# Side-chain requirements of a nanobody interface with a Roadblock/LC7 protein

The starting design is a 119-residue nanobody set against a Roadblock/LC7 family protein from Nitrososphaeria. All structures and effects described here are computational predictions, and none has been confirmed by experiment.

Target: MNDNFYQQRLDEIFQENDIRFAGFIDSKGSLIRGKFREDIVPFETNDEQQKIFRELAYRVATRKNFDYSMGPVKYSASRREKLVMMSFPLKKNILLITTEPNVNIDRLAYKILQILEK

Starting design: QVKLEESGGGLVQAGRSLRLSCAASEHISSITEMGWFRQAPGKERESVAVIDWGDGRTSYADSVKGRFTISRDNAKKTLYLQMNSLKPEDTAVYYCAAGTGGLGGVDSWGQGTQVTVSS

Predicted starting complex, target first:
């Protein structure tokens, strides 16, 4: 995948107002391309963000162990009190999204899946 | 919605100290992190210090570590930044910020308070 692929999908994803962060992460937990919504400034330092990305990459890799018996994971989501975090596994990469806490997770996730399948 | 009001900025001579305060007006119980950011003219806004409101864990930018101390008073819903050994490069507008960790980012900003450090 090239930079146009990532940037085009990010531009479409950020048309959804409830998105706070969206980023594509490789299998080693390195950020390929991502950003916060324009009005949002990150709290985490770059080092803290890297730790979050590495943990997520590990979890996605572990879940792929069951793809043969259960089919591929479409998305995973955690609804927390103050935000929703969603991950979308791709062949080698992961899309990570954080959102406002009160979103309809399934509706948003299916919009994101359509963007990713273009 | 959390409202944040900074105070304590001003003009100060290099090597001296200032203490910034940030009062939260209401609804702070939904906030997991607070912090101080600063923006110098022509530069991007940068993190200075962050504190987890729940457990008090702190982090600092390398440029201020050992000189600045972030702290909180839970009863008064007030965030502080003690700035010691100030340098001209610390000159900036300082913003109080509140938000959610875990890549949620900042959701509330104060209006900012100017800190000017003269040589």
């Amino acid at each position: 995948m090239n930079d146009n692929f990532y940037q085009q999908r990010l531009d479409e994803i950020f048309q959804e107002n409830d998105i706070r962060f969206a980023g594509f992460i490789d299998s080693k937990g390195s950020l390929i391309r991502g950003k916060f919504r324009e009005d949002i400034v990150p709290f985490e330092t770059n080092d803290e963000q890297q730790k979050i990305f590495r943990e997520l990459a590990y979890r996605v890799a572990t879940r792929k162990n069951f793809d043969y018996s259960m089919g591929p994971v479409k998305y995973s989501a955690s609804r927390r009190e103050k935000l929703v975090m969603m991950s979308f596994p791709l062949k080698k990469n992961i899309l990570l999204i954080t959102t406002e806490p009160n979103v309809n997770i399934d509706r948003l996730a299916y919009k994101i899946l359509q963007i990713l399948e273009k | 919605q959390v409202k944040l009001e900074e105070s304590g900025g001003g003009l100060v001579q290099a090597g001296r100290s200032l203490r910034l305060s940030c009062a939260a007006s209401e609804h702070i119980s939904s906030i997991t992190e607070m912090g101080w950011f600063r923006q110098a003219p022509g530069k991007e806004r940068e993190s200075v210090a962050v504190i987890d409101w729940g457990d008090g864990r702190t982090s600092y930018a390398d440029s201020v570590k050992g000189r600045f101390t972030i702290s909180r008073d839970n009863a008064k819903k007030t965030l502080y930044l003690q700035m010691n050994s100030l340098k001209p490069e610390d000159t900036a507008v300082y913003y109080c910020a509140a938000g959610t960790g875990g890549l949620g980012g900042v959701d509330s900003w104060g209006q900012g308070t100017q800190v000017t450090v003269s040589s």

Residues are numbered sequentially along each chain, without an antibody numbering scheme. The binder's CDR3 supplies most of the interface. Its L103 sits among target F21, F36, I52, F53 and L96, its V106 pairs backbone to backbone with target V41, and its D107 forms a salt bridge with target R20. Binder E33, F37, V50, A97 and V106 surround F43, an aromatic residue in a target loop.

Each variant is made from the best design so far, called the reference, and compared with it. Edits always refer to the binder.

## 1. I31->Q, E33->D and V106->F

In the variant with I31->Q, E33->D and V106->F, predicted binding is far weaker than in the reference. Originally, I31 grazes target K82, while E33 and V106 touch target F43. The variant has no reliable pose. Phenylalanine may be too bulky at 106, but the three edits cannot be separated.

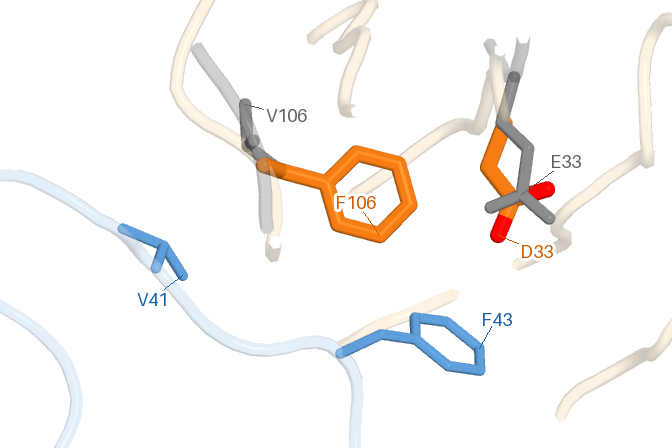
V106->F and E33->D beside target V41 and F43, with old side chains gray, new ones orange and target residues blue. Each close-up shows one of several predicted models, with close polar atoms joined by dashes; the text counts only contacts that most of the models share.

## 2. A97->I

Against the reference, A97->I is predicted to be far worse. The methyl group of A97, at the base of CDR3, rests against target F43. With isoleucine the model cannot place the binder confidently, which suggests too little room for a larger, branched side chain.

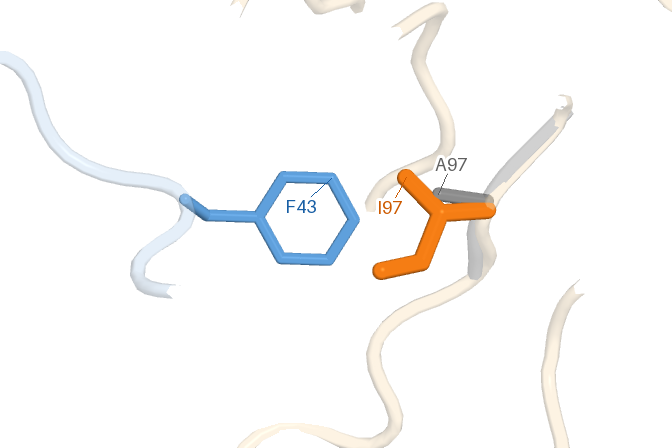
A97->I near target F43, overlaid on the earlier pose.

## 3. G101->A, G102->Q and G104->Y

The variant carrying G101->A, G102->Q and G104->Y shows improved predicted binding and becomes the reference. A101 meets target K82, whereas the glycine only skimmed E44 and L83. Q102 gives up a backbone hydrogen bond to target E44 and lies against helix residues E48 and I52. Y104 keeps the backbone hydrogen bond to target R20 and adds contact with R20, K82 and L83.

The pose shifts: binder L103 loses target F36 and its hydrogen bond to E44, and binder D107 now pairs with target K82. Replacing glycines plausibly covers more surface and stiffens the loop, although no single edit can be credited.

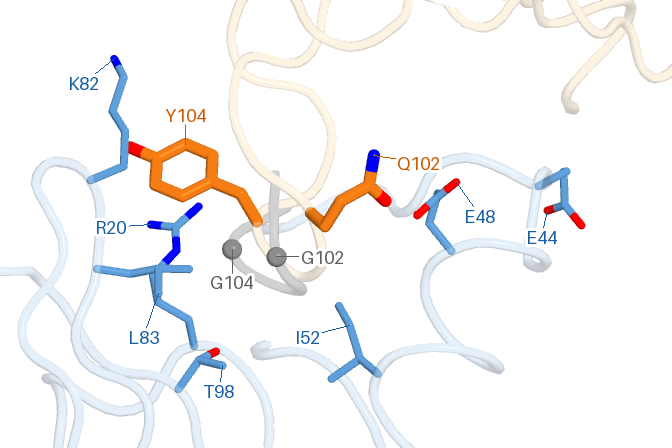
G104->Y and G102->Q among target R20, E44, E48, I52, K82 and L83.

## 4. V106->L

With V106->L, the modelled association is far weaker than in the reference. V106 fits against target V41 and F43 while hydrogen bonding to the V41 backbone. Leucine yields no dependable pose. It is similarly hydrophobic, so its extra length is the likelier problem.

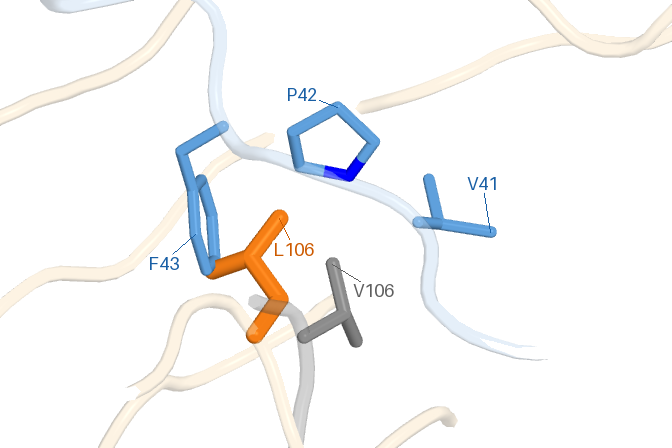
V106->L beside target V41, P42 and F43, overlaid on the earlier pose.

## 5. S29->D, D52->N and V106->L

The combination S29->D, D52->N and V106->L is predicted to fare far worse than the reference, and its placement is uncertain. S29 has no persistent target contact. Neutralizing binder D52 might relieve repulsion from target E48, but V106->L is damaging alone and could mask any benefit.

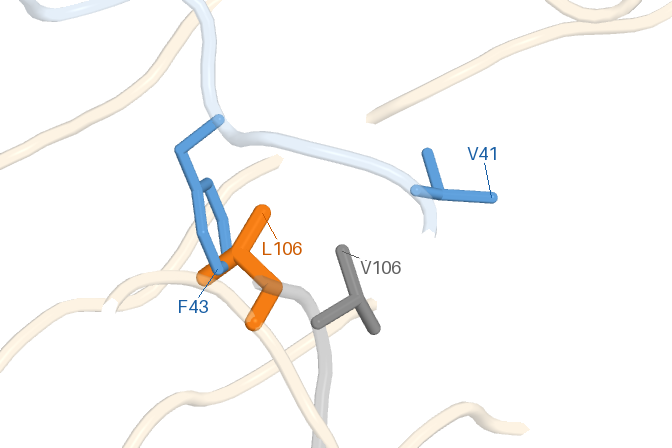
V106->L with target V41 and F43, superimposed on the earlier pose.

## 6. S29->D

The S29->D variant shows essentially unchanged predicted binding and is not carried forward. Neither serine nor aspartate at this CDR1 position makes steady contact with the target, so the added charge apparently has nothing to act on.

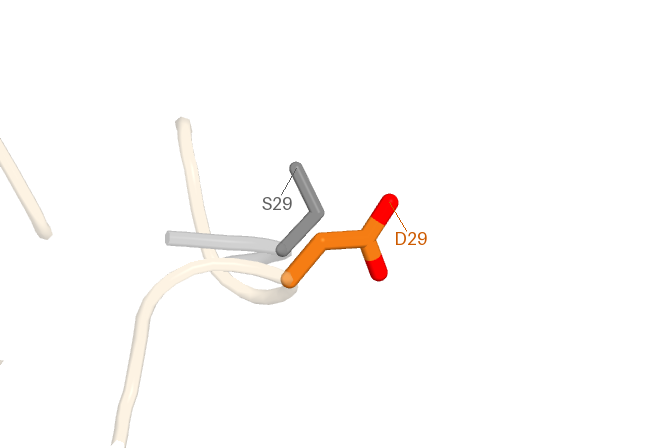
S29->D, with no target residue close enough to draw.

## 7. D107->W

In the D107->W variant, binding is expected to be far weaker than in the reference. The CDR3 aspartate forms a salt bridge with target K82, and tryptophan leaves the complex without a trustworthy pose. Either the lost charge or the added bulk could be responsible.

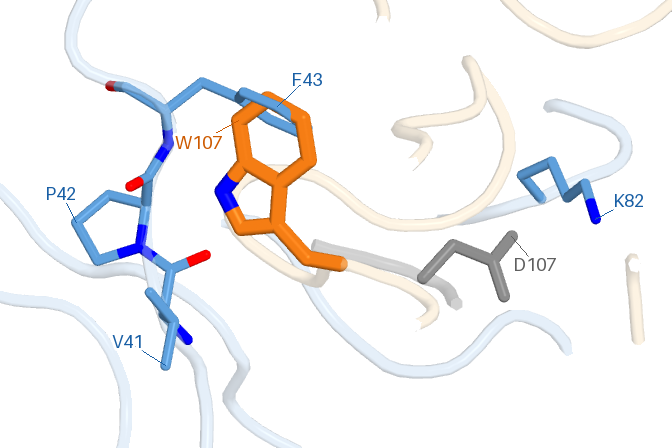
D107->W near target V41, P42, F43 and K82, overlaid on the earlier pose.

## 8. T100->V, Y104->G and V106->L

Relative to the reference, T100->V, Y104->G and V106->L together give a far worse prediction, with no well-defined pose. The edits remove the hydroxyl of a residue that hydrogen bonds to target K82, and the ring lying against target R20, K82 and L83. Because V106->L alone suffices for such a loss, little follows about the other two.

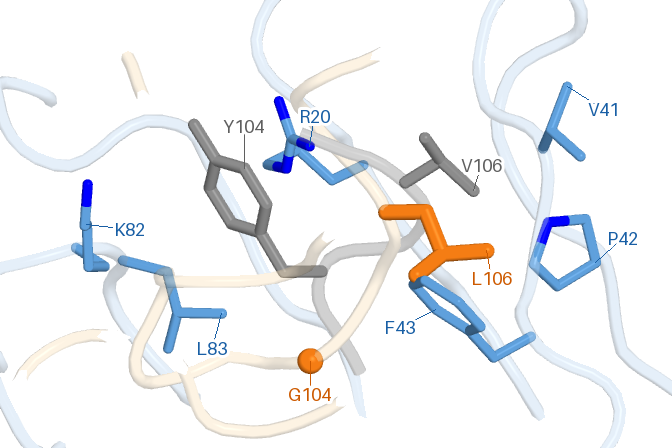
Y104->G and V106->L with target R20, V41, F43, K82 and L83, overlaid on the earlier pose.

## 9. A98->P, G99->L and T100->I

The variant with A98->P, G99->L and T100->I shows greatly reduced predicted binding. In the reference, A98 and G99 brush target F43 and T100 hydrogen bonds to target K82. The variant cannot be positioned reliably. A proline followed by two bulky residues may distort the start of CDR3.

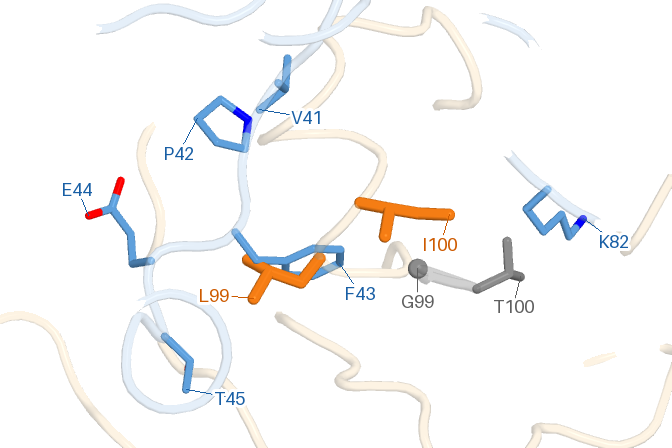
T100->I and G99->L near target F43, E44 and K82, superimposed on the earlier pose.

## 10. R57->Y, Y104->L and G105->R

With R57->Y, Y104->L and G105->R, computed binding is far weaker than in the reference, and the pose is unresolved. Binder R57 can no longer form its salt bridge to target D47, and position 104 loses its ring. G105 lies just off target F36 and the I40 to F43 loop, where arginine may not fit. Any of these could contribute.

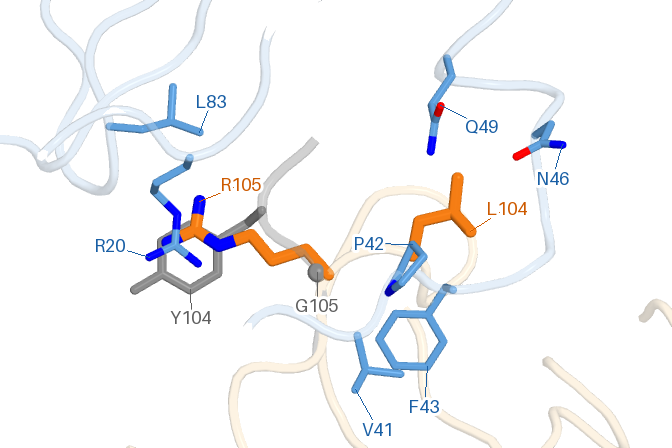
Y104->L and G105->R near target R20, V41, F43 and L83, overlaid on the earlier pose.

## 11. G99->Y

Compared with the reference, G99->Y is predicted to be far worse. G99 makes only glancing contact with target F43, yet tyrosine produces no credible pose. As with the leucine in variant 9, a large side chain may crowd the site or disturb a backbone shape that needs glycine.

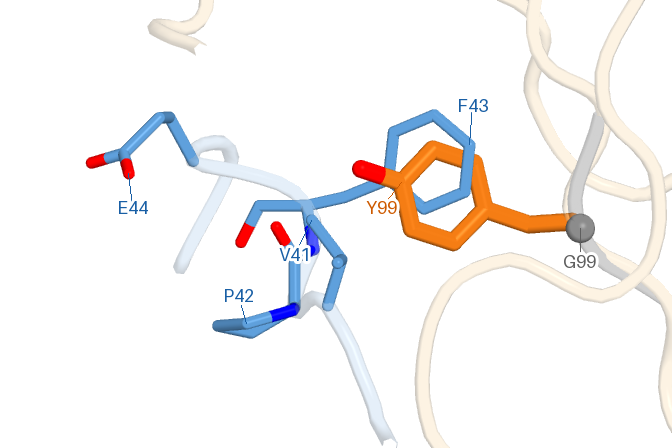
G99->Y beside target V41, P42, F43 and E44, overlaid on the earlier pose.

## 12. Q102->D

The Q102->D variant shows sharply reduced predicted binding, without a settled pose. Neutral Q102 lies along target E48 and I52. Aspartate is shorter and brings a negative charge toward E48, so it probably combines poorer packing with repulsion.

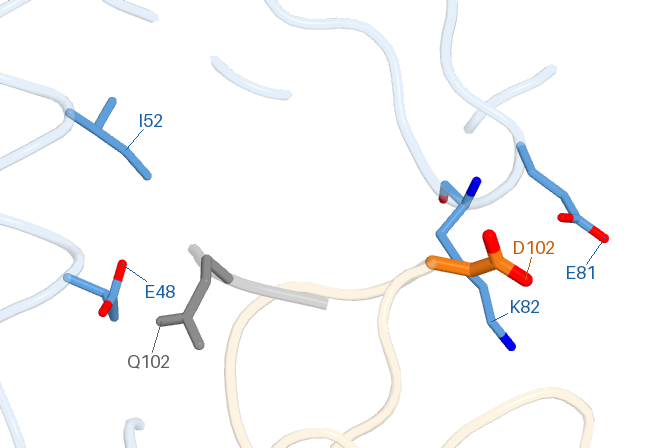
Q102->D among target E48, I52, E81 and K82, superimposed on the earlier pose.

## 13. D52->S, R57->Y and A97->T

In the variant with D52->S, R57->Y and A97->T, predicted binding is far weaker than in the reference, and no reliable pose emerges. The edits remove a like charge near target E48 but also the salt bridge to target D47. Threonine at 97 may crowd target F43, as inferred for isoleucine, though its effect is not isolated.

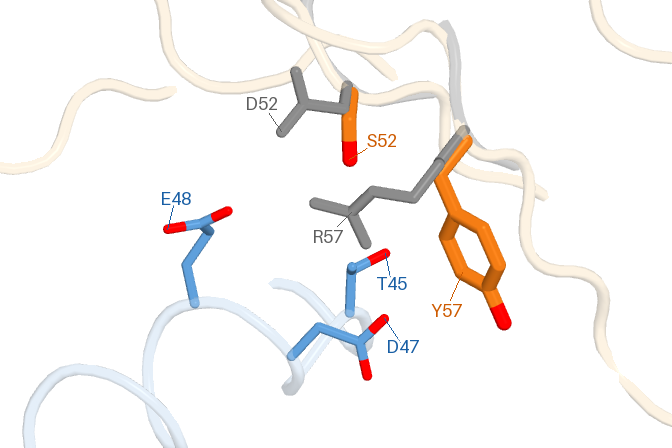
R57->Y and D52->S near target T45, D47 and E48, overlaid on the earlier pose.

## 14. V106->I

Set against the reference, V106->I is computed to be far worse. Isoleucine keeps valine's branching and adds just one carbon, yet the binder's placement becomes uncertain. Together with the leucine and phenylalanine variants, this suggests a strict size limit beside target V41 and F43.

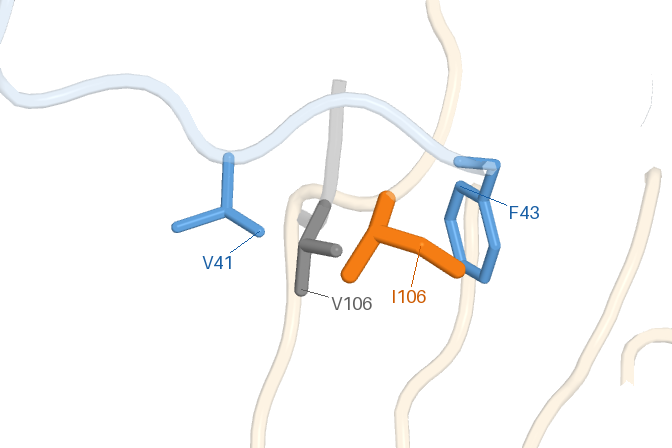
V106->I beside target V41 and F43, overlaid on the earlier pose.

## 15. T100->V

The T100->V variant shows improved predicted binding and is the new reference. Threonine's hydrogen bond to target K82 gives way to nonpolar contact with the same residue. Valine has nearly the same shape and probably suits the hydrocarbon part of the lysine.

Binder A101 also gains contact with target L83, and binder L103 regains its backbone hydrogen bond to target E44. Binder D52 is no longer close to target E48, although binder E33 again approaches the like-charged E44. The setback in variant 8 had concealed a useful edit.

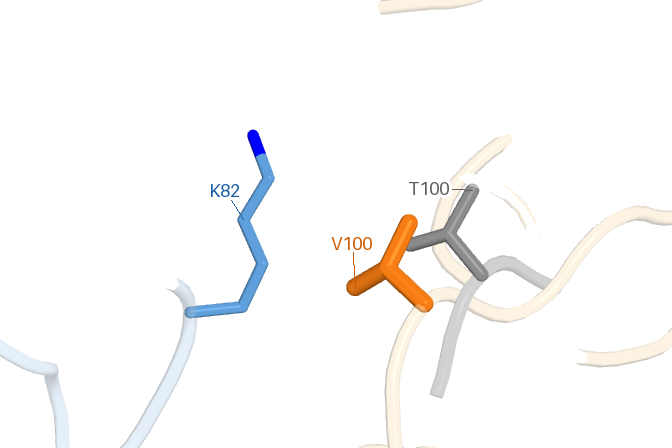
T100->V next to target K82.

## 16. S59->T, A98->L and G99->L

With S59->T, A98->L and G99->L, the modelled association is far weaker than in the reference and has no dependable geometry. S59 in CDR2 hydrogen bonds to target T45, which threonine could in principle also do. The leucines, replacing small residues at the edge of target F43, are the likelier cause, in line with the other edits at 99.

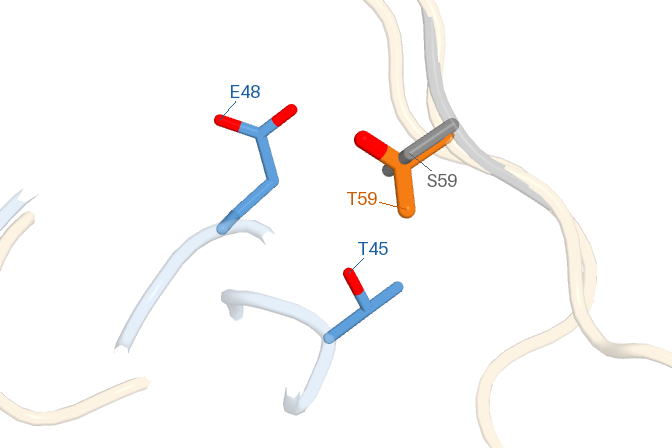
S59->T near target T45 and E48, superimposed on the earlier pose.

## 17. E33->S, Q102->A and Y104->G

Against the reference, the set E33->S, Q102->A and Y104->G is predicted to be worse. S33 still touches target F43 and removes the like charge near E44. However, A102 only grazes target I52, and G104 keeps the backbone hydrogen bond to target R20 but loses the ring's contacts with R20, K82 and L83. The lost packing plausibly outweighs any electrostatic relief.

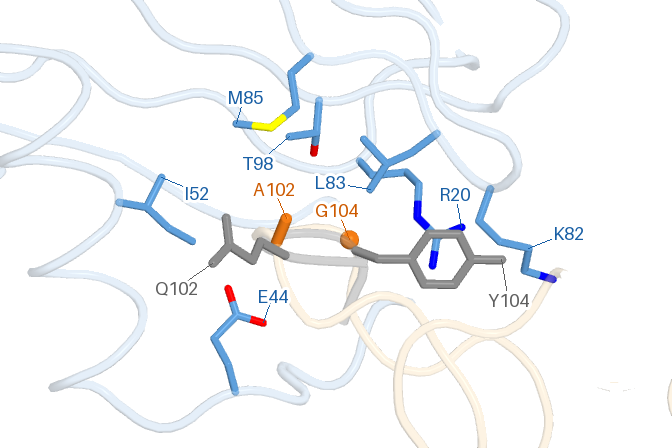
Y104->G and Q102->A with target R20, I52, K82 and L83.

## 18. V50->F

The V50->F variant shows improved predicted binding and replaces the reference. Valine at this CDR2 position touches only target F43, whereas phenylalanine also reaches E44 and E48. Salt bridges appear from binder R57 to target E48 and from framework K65 to target D47, while binder L103 loses contact with target F53. This side of F43 appears to have room for a ring, which may also draw the basic residues toward the acidic helix.

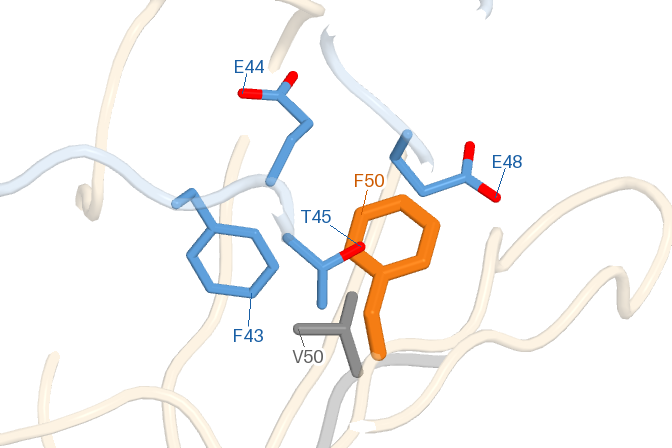
V50->F among target F43, E44, T45 and E48.

## 19. V100->N

In the V100->N variant, predicted binding is far weaker than in the reference, which is retained. Asparagine scarcely reaches target K82, against which valine rested. Binder F50 also loses contact with target E48, and binder E33 with target E44. Position 100 seems to prefer a compact, branched side chain, with nonpolar valine ahead of threonine.

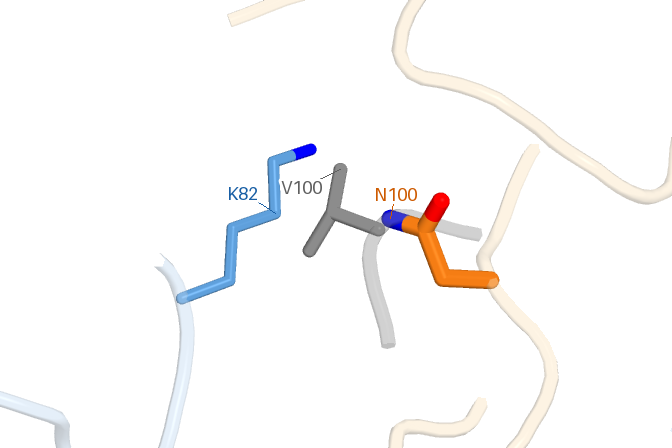
V100->N next to target K82.

## The final design and what the target favors

The best design is variant 18, which carries V50->F, T100->V, G101->A, G102->Q and G104->Y. It is predicted to bind far better than the starting design, and its interface is modelled with confidence.

Final design: QVKLEESGGGLVQAGRSLRLSCAASEHISSITEMGWFRQAPGKERESVAFIDWGDGRTSYADSVKGRFTISRDNAKKTLYLQMNSLKPEDTAVYYCAAGVAQLYGVDSWGQGTQVTVSS

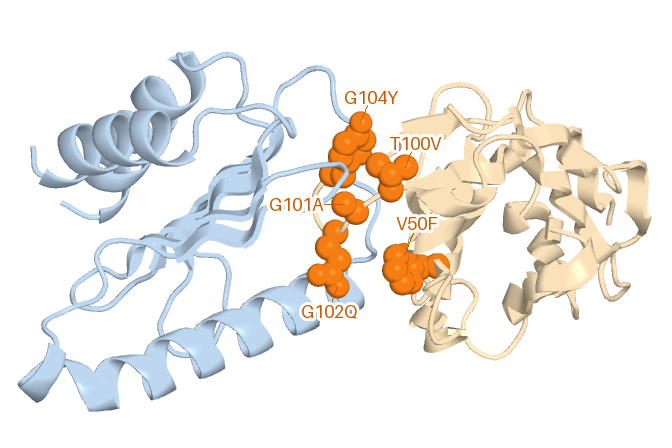
The final complex, with the target pale blue, the binder pale orange and side chains that differ from the start as orange spheres.

The predictions favor a CDR3 that places L103 among target F21, F36, I52 and L96, with backbone hydrogen bonds to target R20, V41, E44 and T98. L103 is never edited, so its importance is inferred from contacts alone. Around target K82 and L83, they favor valine at binder position 100 and, as a group, alanine at 101, glutamine at 102 and tyrosine at 104.

Target F43 is best enclosed by an aromatic ring at binder position 50 and small residues elsewhere: A97, G99 and V106. Target T45, D47 and E48 are complemented by binder S59, K65 and R57, although no single edit tests these pairings.

The predictions disfavor added bulk at binder positions 97, 99 and 106, aspartate at 102, asparagine at 100 and tryptophan in place of D107.